# Shaping a minibinder against a plasmid stabilization protein

The target, plasmid stabilization system protein from Methanobrevibacter cuticularis: MLINLKKDISFKIKVYPQVDKFLKRLSKKDPLNLKQVMGSIREIEKEPYKYGFIQGSVKARKKRKGDYRIIYMVDDSTNPPEILIFQAEHRKKVYKNIEDLL

The starting minibinder, 92 residues long: MKKKFEIGAYKDKGKYIVLIELYQVKSEDERKAVPEETVLKFLEEVKKNGFDLPVDVYLQGTAVMKFYTKDEEEQKKLYKFLKKLGKKFSKQ

This is the structural model for those sequences.
Amino acid sequence: MLINLKKDISFKIKVYPQVDKFLKRLSKKDPLNLKQVMGSIREIEKEPYKYGFIQGSVKARKKRKGDYRIIYMVDDSTNPPEILIFQAEHRKKVYKNIEDLL
Amino acid sequence: MKKKFEIGAYKDKGKYIVLIELYQVKSEDERKAVPEETVLKFLEEVKKNGFDLPVDVYLQGTAVMKFYTKDEEEQKKLYKFLKKLGKKFSKQ
């Protein structure tokens, strides 16, 4: 059996256009949450396989941190291998009582 | 700590892949790696059962094993076997 052990791989981060727009919006509107989201992306870059798959898929993964969820994929067929960030979103917390107060 | 696995099959750039991940639950959103020795023993069992296939093993966060198969038939056979072996791992 040919076993290729891979440790300390440096991945290239690529963000999709919708993520780029979201990050630009956060930089203007909510810089503390931008810092949180960027920190999560750095954690993904360091340990991209640490976080589970969505929907039982073996391609798209999710990482949650606080109220934010990042959806990404690892493409290790490239050189350098890549991490594709598809989505970064605020978990919508819509509670009936909270809406009544707003 | 509870042991779990995840498995899937897909095609990428003409290659038929079965991916299996072994891990321990750290939290709802976070996983802990299993010891490298556990991964190597898992791979020995795979070979012993007739699946002497190329495998990429990623030990960066968890233990991810990507097996490369020749065709969809071999992929399906390996998937069924690895799912069974993963279930045994999670019972330990």
């Amino acid at each position: 059996m040919l076993i290729n052990l891979k440790k300390d791989i440096s991945f290239k981060i690529k963000v999709y256009p919708q993520v780029d727009k979201f990050l630009k919006r956060l930089s203007k509107k909510d810089p503390l949450n931008l810092k949180q989201v960027m920190g999560s992306i750095r954690e993904i870059e360091k340990e991209p396989y640490k976080y589970g798959f969505i929907q039982g898929s073996v391609k798209a993964r999710k990482k949650r941190k606080g109220d934010y969820r990042i959806i990404y994929m690892v493409d290790d067929s490239t050189n350098p291998p890549e991490i594709l960030i598809f989505q970064a979103e605020h978990r919508k917390k819509v509670y009936k009582n909270i809406e009544d107060l707003l | 700590m509870k042991k779990k696995f995840e498995i899937g099959a897909y095609k990428d750039k003409g290659k038929y892949i079965v991916l299996i991940e072994l891990y321990q639950v750290k939290s709802e959103d976070e996983r802990k790696a299993v010891p490298e020795e556990t991964v190597l023993k898992f791979l020995e069992e795979v070979k012993k059962n007739g699946f002497d296939l190329p495998v990429d093993v990623y030990l960066q966060g968890t233990a991810v094993m990507k097996f490369y198969t020749k065709d969809e038939e071999e992929q399906k056979k390996l998937y069924k076997f690895l799912k069974k072996l993963g279930k045994k791992f999670s019972k330990q």

The site spans the target's N-terminal segment, its K46 to F53 stretch, and nearby residues including R61, R64 and D76. All structures and outcomes here come from computation, not experiment.

Each mutant is compared with the baseline, the best design so far. Residues belong to the binder unless assigned to the target.

## Strand 2 and the loops

What follows from L to Y at positions 19 and 59?

Prediction: Computed binding is about level, so the baseline stays. Neither the start nor this mutant docks reliably, leaving no contacts to compare.

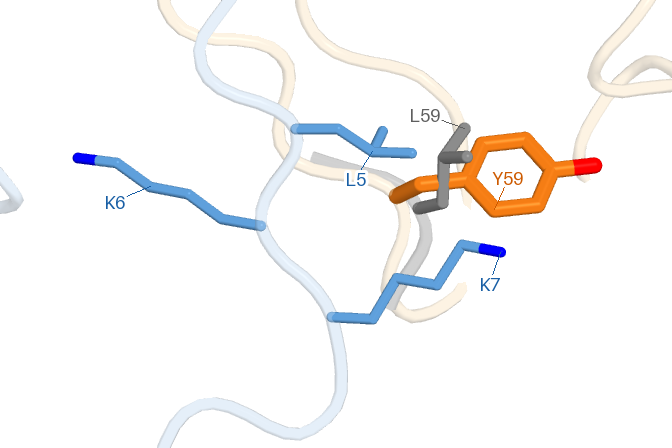
L to Y at position 59 (old side chain gray, new orange), with target L5, K6 and K7 in blue. These views use one predicted model apiece and draw its polar contacts as dashes; the description keeps to bonds found in a majority of the models.

What about L to Q at position 19 and A to E at 33?

Prediction: This mutant is expected to be a stronger binder and becomes the baseline. A credible pose emerges, yet Q19 only grazes target R61 and E33 has no lasting partner, so their contacts hardly explain the gain.

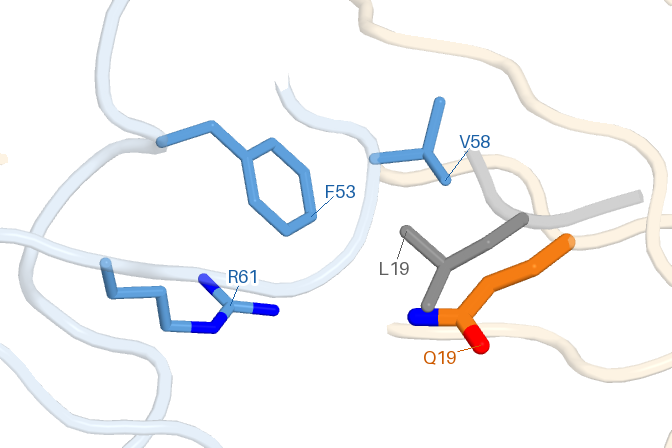
L to Q at position 19, with target F53, V58 and R61.

## The strands and their surroundings

How do R to I at position 31 and V to I at 55 fare?

Prediction: Computed binding goes down sharply, and the pose becomes uncertain. In the baseline, R31 pairs backbones with target K50, and V55 with target L2 and N4. Isoleucine could keep such bonds, so the trouble may be side-chain fit, perhaps where V55 meets target M1 and I3.

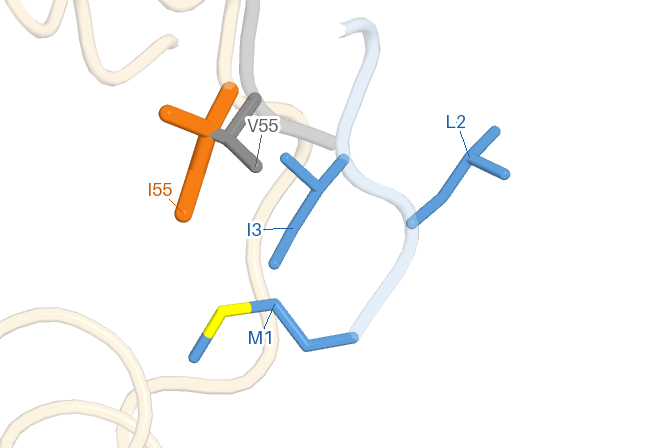
V to I at position 55, with target M1, L2 and I3.

Suppose we combine Y to R at position 10, K to N at 13, K to L at 26 and V to E at 46?

Prediction: The set is expected to hurt. R10 gains a salt bridge to target D76, but N13 loses the hydrogen bond to target S77, and E46 scarcely reaches target M1, which valine covers. These and other losses apparently outweigh the new bridge.

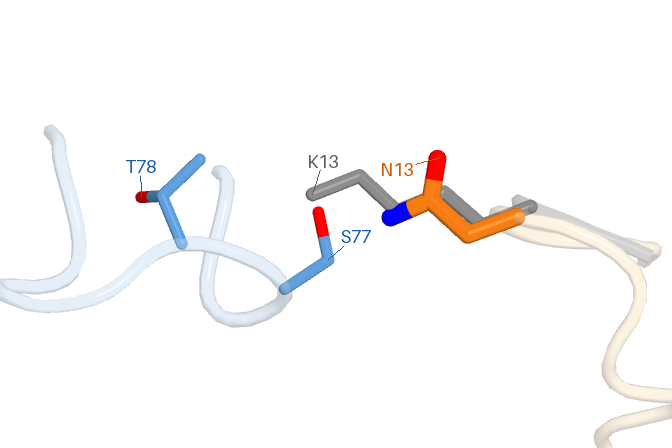
K to N at position 13, with target S77 and T78.

What comes of D to F at position 12, E to N at 21, L to F at 43 and D to N at 52?

Prediction: By the model, this mutant is far less likely to bind, and it has no dependable placement. Neutral N21 cannot reproduce E21's salt bridge to target R61, and phenylalanine may crowd the spot where L43 meets target M1 and I3.

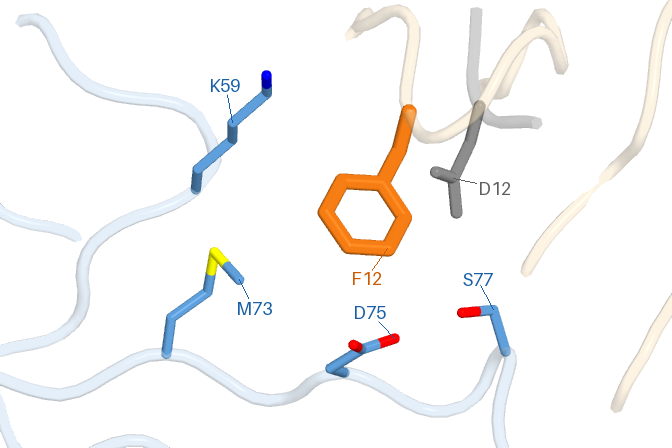
D to F at position 12, with target K59, D75 and S77.

And E to Y at position 6, L to G at 53, Y to R at 58 and G to K at 61?

Prediction: Computed binding goes down, with no trustworthy pose. The baseline's Y58 lies against target K6, I9, Y49 and D76. Arginine there removes the ring and may repel target K6, though any of the edits could contribute.

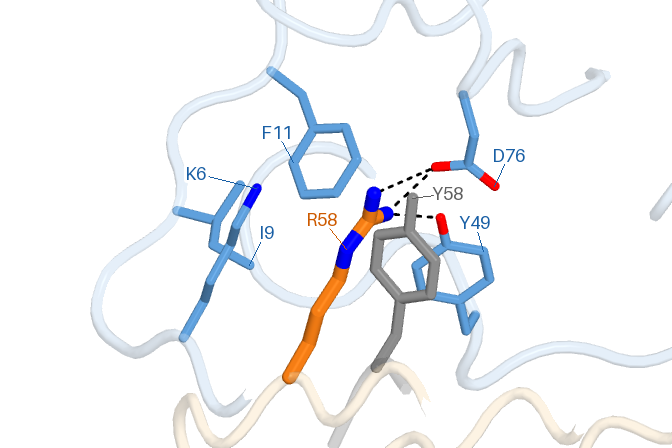
Y to R at position 58, with target K6, I9, Y49 and D76.

Where do E to L at position 21, E to Y at 28, Q to N at 60 and V to A at 64 lead?

Prediction: A weaker binder is expected, its docking unresolved. Q60 hydrogen-bonds to the backbone of target D8, I9 and K46, while V64 rests on target Y49. Shorter side chains may not reach, and leucine also removes E21's charge.

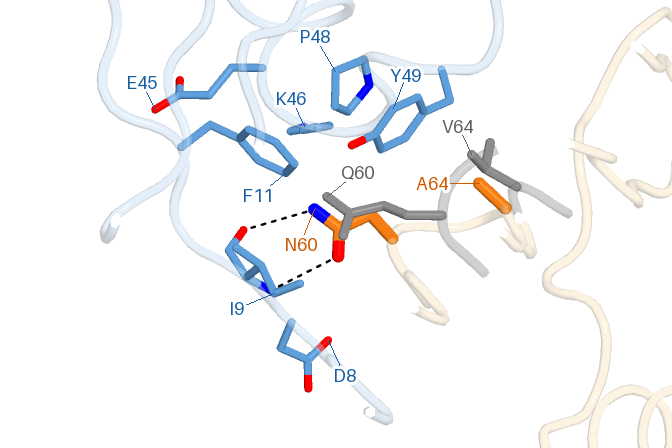
Q to N at position 60 and V to A at 64, with target D8, I9, K46 and Y49.

What happens with E to I at position 6, E to Y at 21, D to S at 56 and Y to K at 58?

Prediction: The predicted effect is strongly negative, and no convincing pose remains. The acids that pair with target R61 and K6, E21 and D56, both disappear. A new lysine near target K6 plausibly compounds the loss.

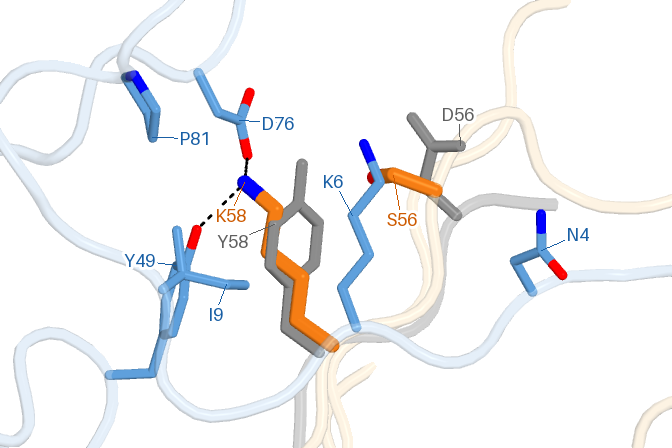
Y to K at position 58 and D to S at 56, with target N4, K6, Y49 and D76.

## Around the target's Y49 and K50

How about K to L at position 26 with T to S at 62?

Prediction: Computed binding goes up greatly, and both edits join the baseline. L26 removes a positive charge beside target K50. S62 keeps threonine's packing against target Y49 and adds hydrogen bonds to its backbone, as does Q60. Less repulsion and a closer-fitting loop may both contribute, although L26 also appears in an earlier losing mutant.

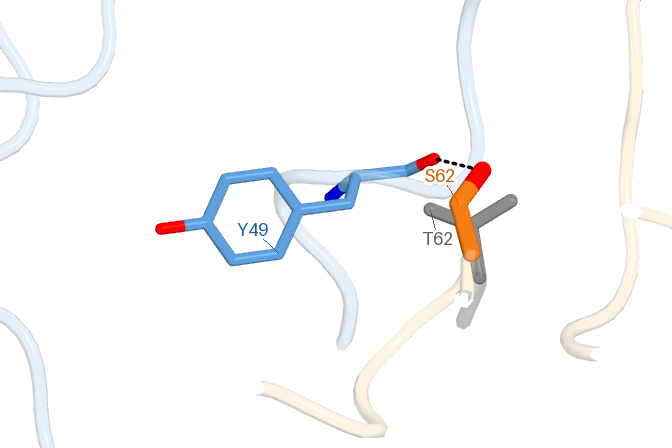
T to S at position 62, with target Y49.

What do E to D at position 30 and R to Q at 31 do?

Prediction: They are expected to hurt badly. The shorter D30 loses the salt bridge to target K50 and contact with target Y51. Q31 bonds to the backbone of target Y49 but gives up pairing with target K50, suggesting that strand 3 sits less snugly.

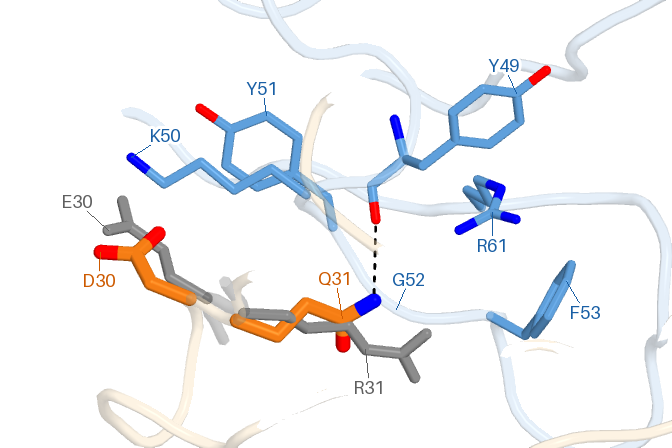
R to Q at position 31 and E to D at 30, with target Y49, K50 and Y51.

What if we make R to G at position 31, V to I at 46, P to K at 54 and D to N at 56?

Prediction: This is expected to be a much weaker binder. G31 loses the backbone pairing with target K50, perhaps because glycine loosens strands. N56 still hydrogen-bonds to target N4 but lacks the charge to bridge to target K6.

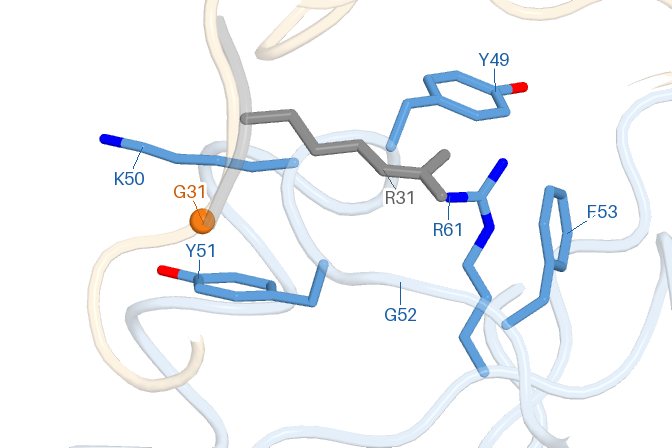
R to G at position 31, with target K50, Y51 and R61.

How does the model treat Q to D at position 60 and V to I at 64?

Prediction: Computed binding falls steeply, and the placement becomes doubtful. Q60's amide can donate hydrogen bonds to target backbone carbonyls. Aspartate cannot, and may repel target D8. The effect of extra bulk at 64, beside target Y49, cannot be separated out.

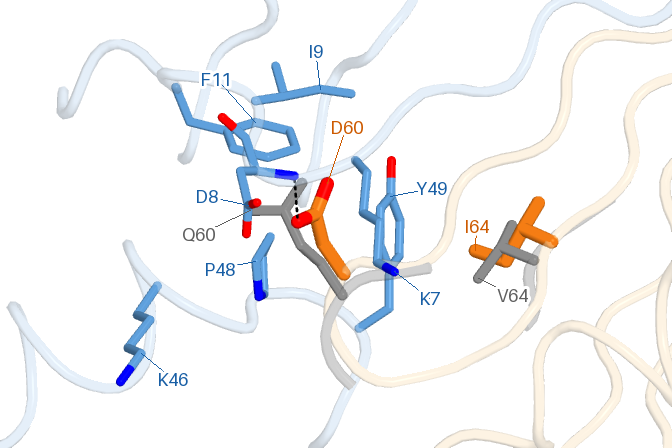
Q to D at position 60 and V to I at 64, with target D8, I9, K46 and Y49.

And E to D at position 28, R to L at 31, P to R at 54 and V to R at 57?

Prediction: Binding is much less likely, by the model. L31 and R57 preserve their backbone bonds, but D28 loses the salt bridge to target R64, and E36 loses its own to target K7. Backbone pairing alone seems insufficient.

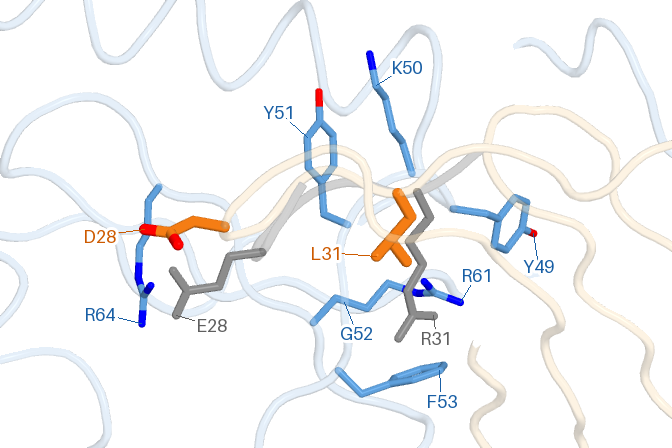
R to L at position 31 and E to D at 28, with target K50, G52 and R64.

## The interface rim and the loop after strand 4

What results from K to E at position 32, T to D at 38, M to F at 65 and S to A at 90?

Prediction: The predicted effect is positive, and this mutant becomes the baseline. Of the new residues, only E32 even brushes the target, at K50. Neighboring R31 gains hydrogen bonds to target Y49 and K50 and packing against target Y51, so the benefit may be indirect.

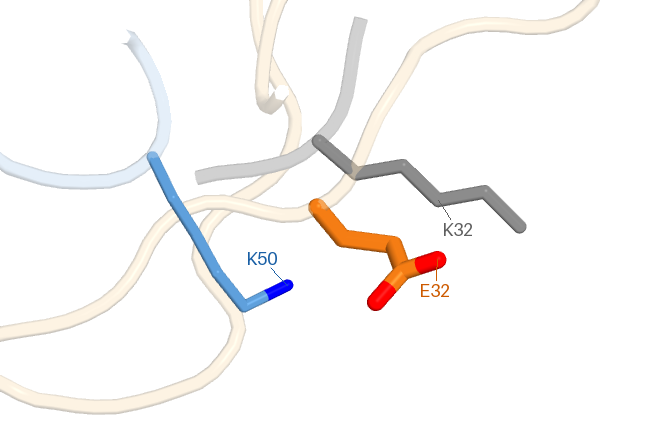
K to E at position 32, with target K50.

What about D to P at position 56 with S to Y at 62?

Prediction: A far weaker binder is expected. Proline, poorly suited to strands, gives up the bonds to target N4 and K6. Bulky Y62 hydrogen-bonds to target E47 instead of the backbone of target Y49, and the binder shifts position.

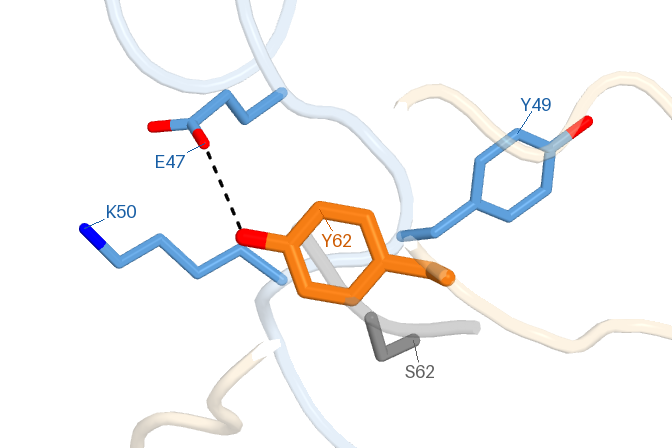
S to Y at position 62, with target E47, Y49 and K50.

How do Y to H at position 58 and G to H at 61 fare?

Prediction: Computed binding goes down markedly. The smaller H58 keeps a hydrogen bond to target D76 but no longer packs against it. H61 gains a bond to target E47, yet R31 loses bonds to target Y49 and K50, possibly because replacing glycine crowds that loop.

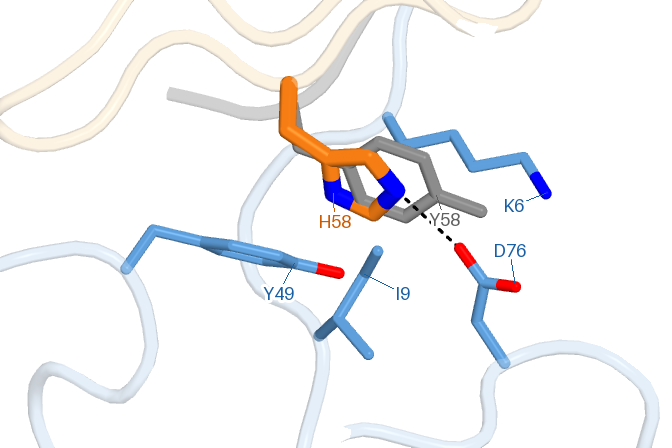
Y to H at position 58, with target K6, Y49 and D76.

## The whole interface

The best design carries the edits at positions 19 and 33, then 26 and 62, then 32, 38, 65 and 90. It is predicted to bind far better than the start, with a confidently modelled interface.

Its sequence: MKKKFEIGAYKDKGKYIVQIELYQVLSEDEREEVPEEDVLKFLEEVKKNGFDLPVDVYLQGSAVFKFYTKDEEEQKKLYKFLKKLGKKFAKQ

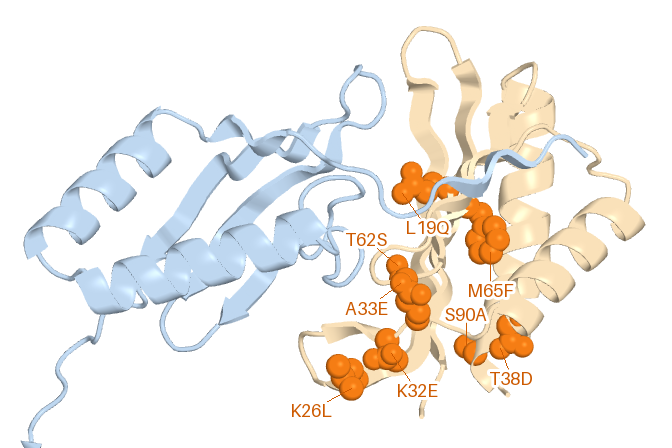
The final complex, target pale blue and binder pale orange, with side chains that differ from the start as orange spheres.

The predictions favor V55 and V57 pairing with the target's N-terminal strand, and L43 and V46 covering target I3 and M1. They favor acids at 21 and 56, facing target R61 and K6, and tyrosine at 58. Around target Y49 and K50, they prefer long side chains in E30 and R31, the amide of Q60, small G61 and S62, and no positive charge at 26.

They disfavor shortening the polar contacts, neutralizing those acids, replacing R31 or adding bulk at 61 and 62. Because every mutant combines edits, each single-position preference remains an inference.